# Tuning a minibinder against a DUF1573 protein

The starting design is a 91-residue minibinder that rests its strands and neighboring loops against a largely strand-built face of its target, a DUF1573 domain-containing protein from unclassified Alistipes.

Target: MHGSTDTLRFGRLGSGEIAVLRFQLENTSAKPLVILSTQRSCGCISLDHDAQPLAPGQARTLEMTFDSRGEYGWQLKRMDLILSGAQKPLRIFVEADIE

Starting design: MVSKELLKEIIKEYFKDKSPEDFIIDDEENKMPVNVKTKSEEVEMIVRKGKDIYRIGLFKNPDGSKEAAIRKNGAKEPETLTIEELKKILA

Predicted complex (target, then binder):
Amino acid sequence: MHGSTDTLRFGRLGSGEIAVLRFQLENTSAKPLVILSTQRSCGCISLDHDAQPLAPGQARTLEMTFDSRGEYGWQLKRMDLILSGAQKPLRIFVEADIE
Amino acid sequence: MVSKELLKEIIKEYFKDKSPEDFIIDDEENKMPVNVKTKSEEVEMIVRKGKDIYRIGLFKNPDGSKEAAIRKNGAKEPETLTIEELKKILA
């Protein structure tokens, strides 16, 4: 993430659809960056990540998955990435409209 | 228009009760969309106050603390608030 709070917007999904959005996490710091863990508000979202350090200036493509089964209407979910060397998590909001 | 006892005092404000899900039924007479979906740890609401529309998520952190996220009208990103700040906005 280029340092901004990001909202991943899946848009309109059919109920039961499993959708994926890809985004980039960029290490704009001067130290290696490791995603230590994730904390999610809903089991309906998941994030693939590895423990490989991300060097300063490097970016890595990540995939956020939204499983819309059992969901309806407007959705607002949250995932916090616990990062090495950071005192606060990187917070990602996830929005979707399930029809 | 927000009240419904300040949205059931913002969904029992602390999520401490593991009661069954509560739904706040839309007020058909005013056509106000109050859509509340609750599960033990999650609440998503869309509420009208005057001409403003607030999209609200309520979150319980693993350490027990509680936060809200709100998007007013077409705001680009949600803003994180305490439950007390949310109550003040919706009052």

Binder Phe59 sits among target Ser41, Leu76, Lys77, Arg78 and Phe93, while binder Ile46 and Arg55 lean on target Trp74. Around them, binder glutamates pair with the target's Lys77, Arg78 and Arg91. All structures and outcomes here are model predictions, not experimental results. Each round alters the binder, building on the running best.

## The central strands and their flanks

Round 1 applies p.Phe59Asp to the ring nestled between target Leu76, Phe93 and their neighbors. Predicted binding is far weaker. The variant has no reliable placement, probably because a short, charged side chain cannot replace a broad nonpolar contact.

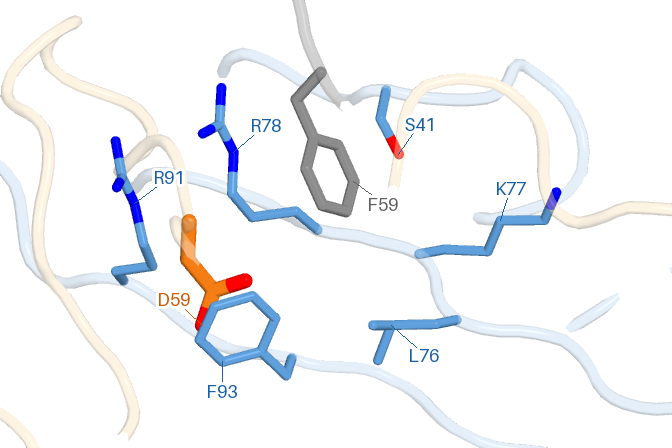
The p.Phe59Asp variant is overlaid on the earlier pose, with the old side chain gray, the new orange, and target residues, including Leu76 and Phe93, blue. Throughout, dashed lines are the polar contacts of just the one model drawn; the description keeps to bonds found in a majority of the models.

In round 2, p.Lys37Asn replaces a lysine that touches target Tyr72, hydrogen-bonds to target Gln75 and lies near the like-charged target Lys77. The design ranks higher and becomes the running best. Binder Asn37 makes no lasting contact, and binder Lys39 loses its salt bridge to target Glu71. Relief of repulsion may outweigh the losses in this setting.

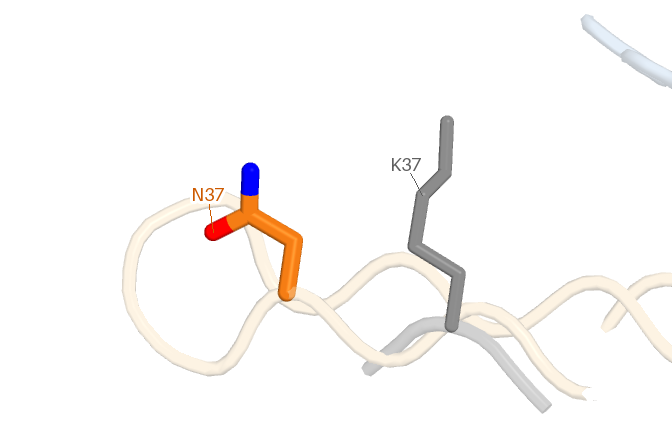
For p.Lys37Asn, the old binder is overlaid on the new pose, with no target residue near enough to draw.

Round 3 brings p.Glu44Asp. The glutamate lies along target Trp74, Gln75 and Leu76, hydrogen-bonds to that leucine's backbone and forms a salt bridge with target Lys77. The change is expected to reduce affinity. Aspartate keeps all these interactions, so the contacts do not explain the drop.

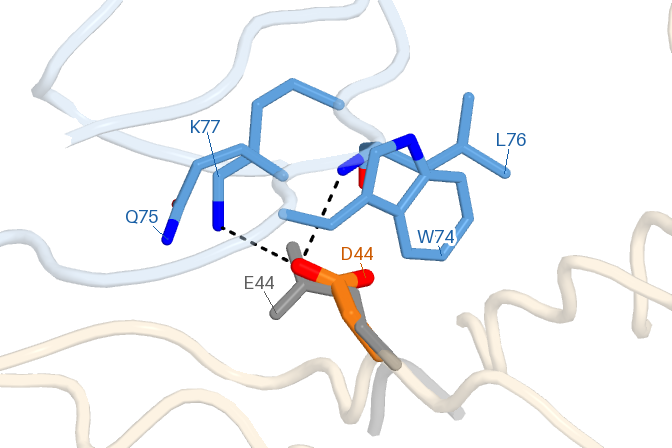
The change p.Glu44Asp appears beside target Trp74, Gln75, Leu76 and Lys77.

Round 4 replaces the same bridging glutamate through p.Glu44Ile. This variant is predicted to bind worse. Isoleucine still touches target Trp74 and Gln75, but the hydrogen bond and salt bridge disappear. Together, the two substitutions suggest that both glutamate's charge and its reach matter.

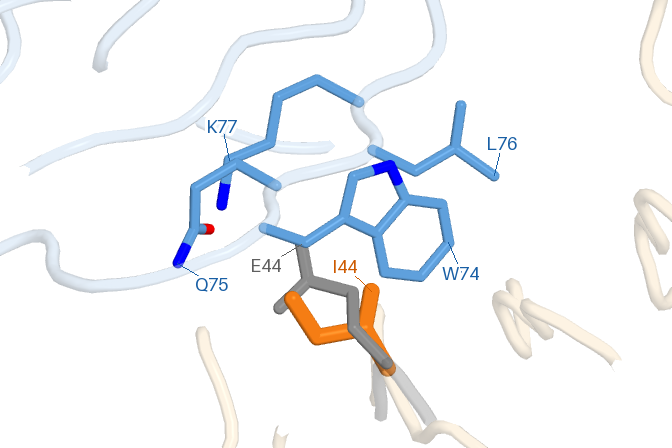
Target Trp74 through Lys77 are drawn around p.Glu44Ile.

## The loops and the Trp74 patch

Round 5 makes p.Glu77Ala in a loop, where the glutamate touches target Asp6 and hydrogen-bonds to target Thr7. The ranking is essentially unchanged, and the glutamate stays. Alanine only grazes target Thr7 and Arg9, which suggests that the lost hydrogen bonds bring little net benefit.

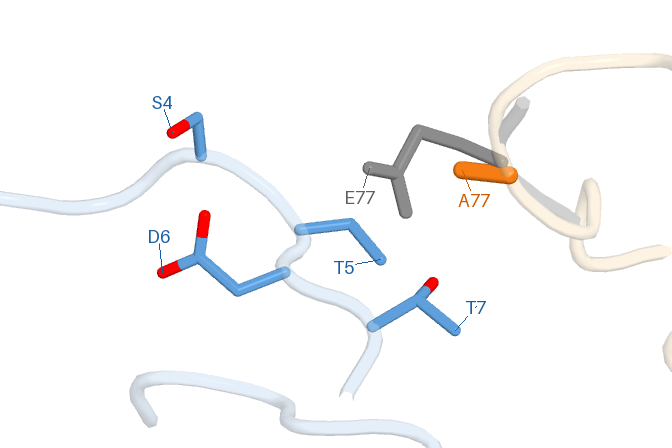
The change p.Glu77Ala is shown with target Ser4 through Thr7.

In round 6, p.Ile46Asp alters a strand residue resting on target Trp74. The change is predicted to destabilize the complex severely. No dependable binding arrangement emerges, plausibly because a carboxylate sheds water at great cost against an aromatic ring.

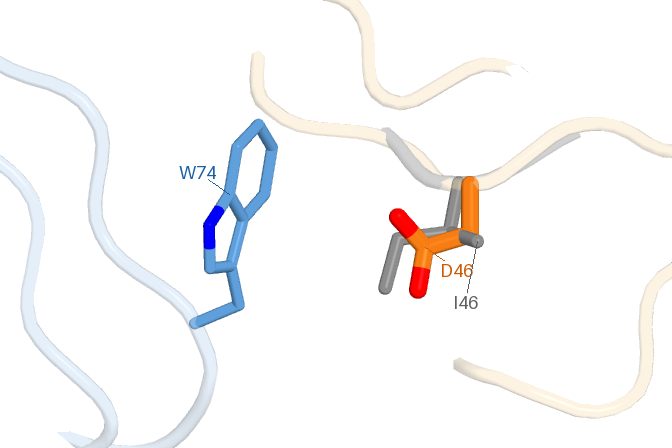
Target Trp74 is drawn beside p.Ile46Asp.

Round 7 combines p.Pro62Val + p.Ala69Glu + p.Pro78Ile. Binder Pro62 touches target Gln39, and the other two touch target Phe93. The combination ranks lower. The valine barely reaches its partner, the glutamate pairs with target Arg78 and Arg91, and the isoleucine meets target Leu76 and Phe93. However, binder Phe59 loses target Phe93, and binder Lys76 loses its backbone hydrogen bond to target Arg9. New contacts may be displacing better ones, though no single change can be blamed.

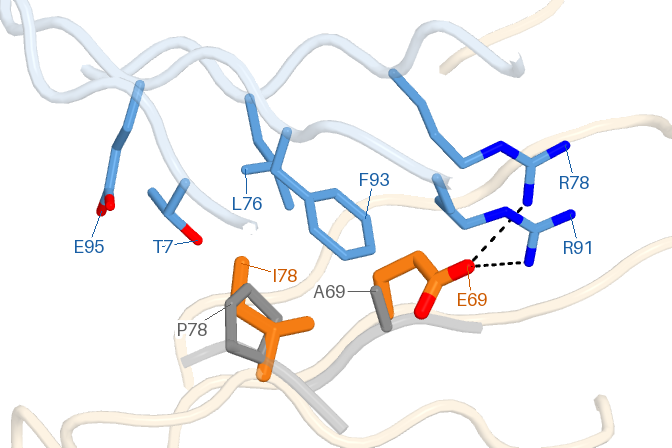
The changes p.Ala69Glu + p.Pro78Ile appear with target Leu76, Arg78, Arg91 and Phe93.

Round 8 introduces p.Met45Leu at a strand position that only brushes target Trp74. Predicted binding is weaker. Leucine is equally peripheral, and although binder Asn37 and Lys39 gain hydrogen bonds while binder Glu77 slips off target Asp6, these shifts offer no clear explanation.

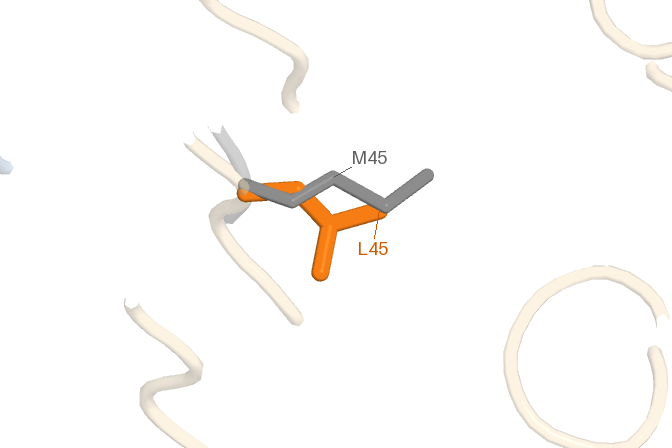
The change p.Met45Leu is shown with no target residue close enough to include.

In round 9, p.Pro33Tyr replaces a strand proline with no persistent target contact. The change is expected to enhance affinity and joins p.Lys37Asn in the running best. Tyrosine lies against target Gly73 and Trp74 and hydrogen-bonds to the tryptophan's backbone, while binder Ile24 now meets target Tyr72. The gain likely comes from extending the interface around this aromatic patch.

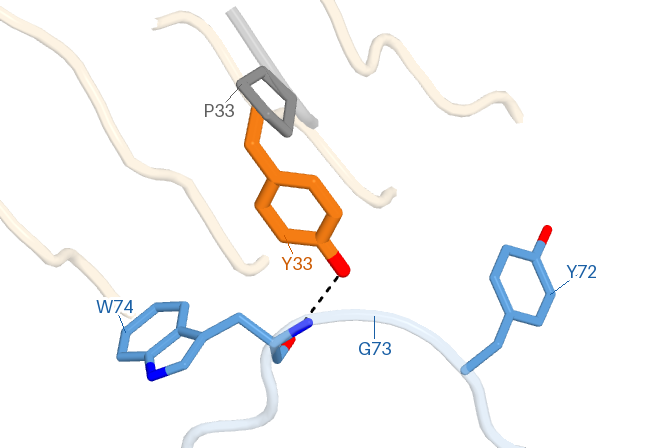
Target Tyr72, Gly73 and Trp74 are drawn with p.Pro33Tyr.

## The surface from Phe93 to Trp74

Round 10 tests p.Pro62Ser + p.Pro78Tyr + p.Thr80Ile. The prolines touch target Gln39 and Phe93, respectively, and the threonine skims target Arg91 and Phe93. Predicted binding is about the same, so the set is not kept. Serine barely reaches target Gln39, tyrosine covers target Leu76 and Phe93 and hydrogen-bonds to target Glu95, and isoleucine rests on target Phe93. Gains and costs may be cancelling.

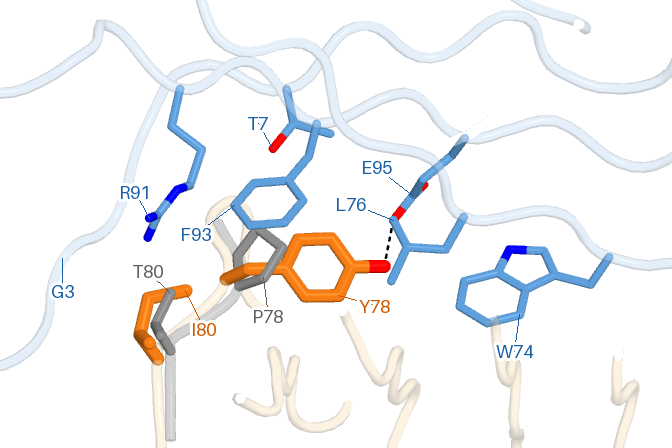
The changes p.Pro78Tyr + p.Thr80Ile appear with target Leu76, Arg91, Phe93 and Glu95.

Round 11 applies p.Tyr33His + p.Phe59Val + p.Arg71Asn. These replace the tyrosine on target Trp74, the central phenylalanine, and an arginine that pairs with target Glu95 near target Arg9. The design ranks far lower. It cannot be placed with confidence. Loss of the central ring would fit round 1, but any of the changes could contribute.

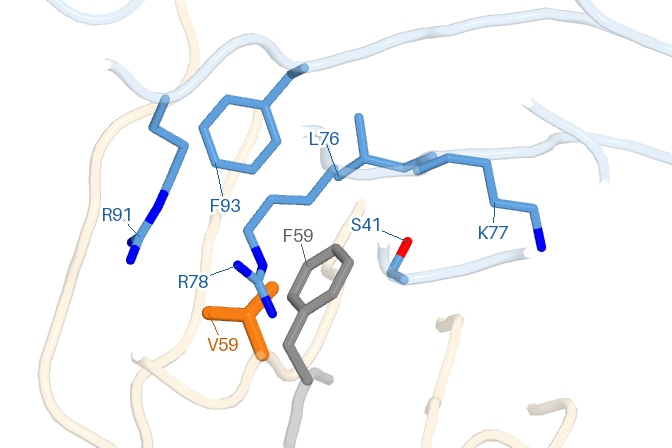
The change p.Phe59Val is shown among target Ser41, Leu76, Lys77, Arg78 and Phe93.

Round 12 takes p.Thr80Ile alone, replacing the threonine at the fringe of target Arg91 and Phe93. The variant is predicted to bind worse. Isoleucine again settles on target Phe93, which leaves the loss unexplained. By inference, the two proline replacements together offset this cost in round 10.

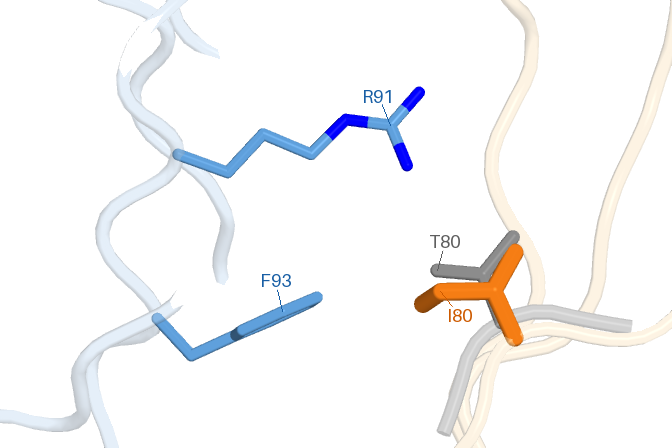
Target Arg91 and Phe93 are drawn beside p.Thr80Ile.

In round 13, p.Arg55Pro replaces a strand arginine lying against target Trp74. Predicted binding is much weaker. Proline still touches the tryptophan, but binder Tyr33 loses its hydrogen bond and its contact with target Gly73, and binder Ile24 leaves target Tyr72. Proline lacks a backbone amide hydrogen and may distort the sheet supporting these contacts.

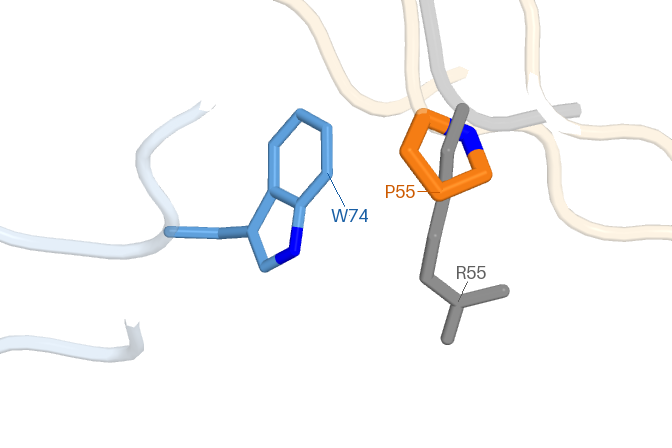
The change p.Arg55Pro appears next to target Trp74.

## The polar rim and its aromatic neighbors

Round 14 makes p.Asn61His, replacing an asparagine hydrogen-bonded to target Arg78. The change is expected to reduce affinity sharply. No convincing pose results. Perhaps the bulkier ring cannot present a hydrogen-bond acceptor where the small amide does.

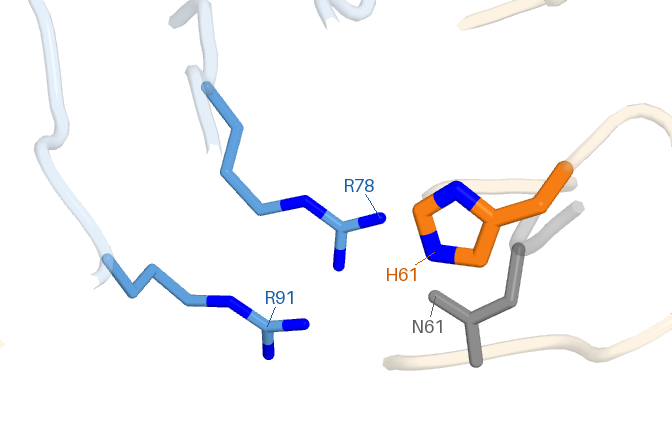
The p.Asn61His variant is overlaid on the earlier pose beside target Arg78 and Arg91.

In round 15, p.Glu42Ile replaces another salt-bridge partner of target Lys77. The variant ranks far lower. Isoleucine touches target Ser41 and Lys77 but cannot balance the lysine's charge. Binder Tyr33 and Ile24 also lose target Trp74 and Tyr72, respectively, so the salt bridge may help align the wider interface.

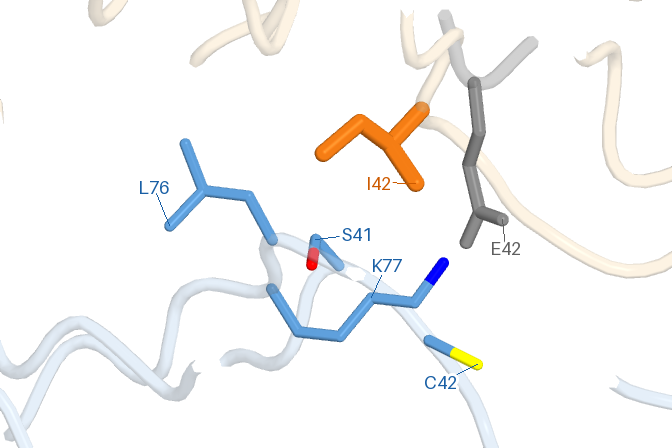
Target Ser41, Cys42, Leu76 and Lys77 are drawn around p.Glu42Ile.

Round 16 combines p.Asn37Lys + p.Pro62Ser + p.Pro78Tyr. The asparagine has no stable partner, while the prolines touch target Gln39 and Phe93. The set is predicted to stabilize the complex and becomes the running best. The restored lysine regains target Gln75 and now forms a salt bridge with target Glu71, which may offset its proximity to target Lys77. Serine only brushes target Gln39, and tyrosine again spans target Leu76, Phe93 and Glu95. Rounds 10 and 12 point to the proline replacements as the likely source of the gain, though neither is tested alone.

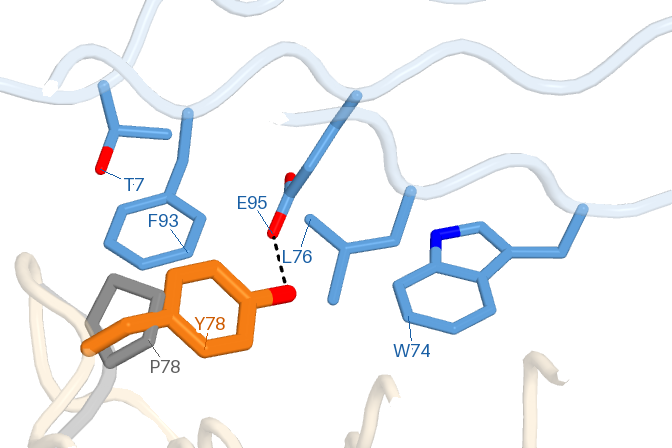
The change p.Pro78Tyr is shown with target Trp74, Leu76, Phe93 and Glu95.

Round 17 applies p.Ile46Phe to the isoleucine resting on target Trp74. Predicted binding is weaker. The larger side chain scarcely meets the tryptophan, and binder Tyr33 loses its hydrogen bond there. Shape therefore seems to matter here alongside nonpolar character.

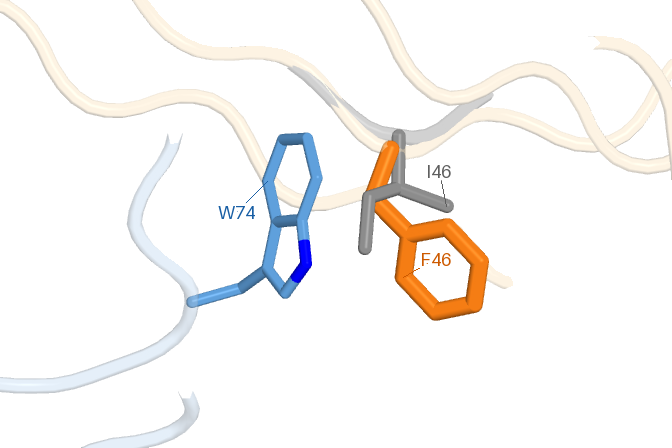
Target Trp74 is drawn with p.Ile46Phe.

## The whole interface

The overall best comes from round 16 and differs from the start by p.Pro33Tyr + p.Pro62Ser + p.Pro78Tyr. It ranks far higher than the starting design, and its interface is predicted with confidence.

Final design: MVSKELLKEIIKEYFKDKSPEDFIIDDEENKMYVNVKTKSEEVEMIVRKGKDIYRIGLFKNSDGSKEAAIRKNGAKEYETLTIEELKKILA

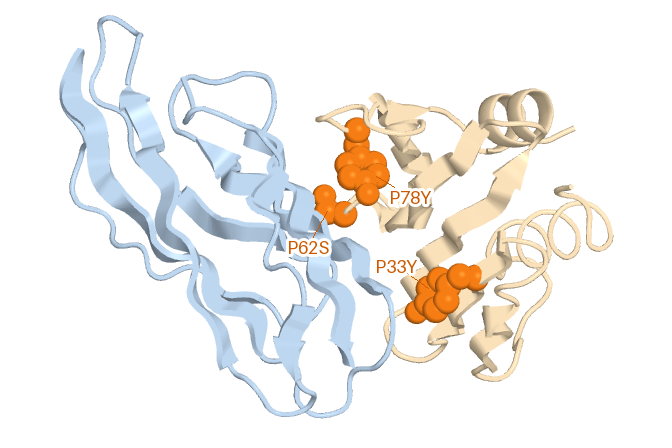
The final complex shows the target in pale blue, the binder in pale orange, and side chains that differ from the start as orange spheres.

The predictions favor a nonpolar center bordered by well-placed polar groups. Binder position 59 suits an aromatic ring against target Leu76 and Phe93. Target Trp74 is best served by binder Ile46, Arg55 and Tyr33, with the tyrosine also bonding to its backbone. Binder Tyr78, accompanied by Ser62, extends coverage to target Glu95.

Around this center, the predictions favor binder glutamates at 42 and 44 for target Lys77, and a small amide at 61 for target Arg78. Binder Glu67 pairs with target Arg78 and Arg91 but is never varied, while binder position 77 tolerates alanine. The binder choices they disfavor are aspartate at 46 or 59, bulkier rings at 46 or 61, proline at 55, isoleucine at 42, 44 or 80, leucine at 45, and a shorter acid at 44.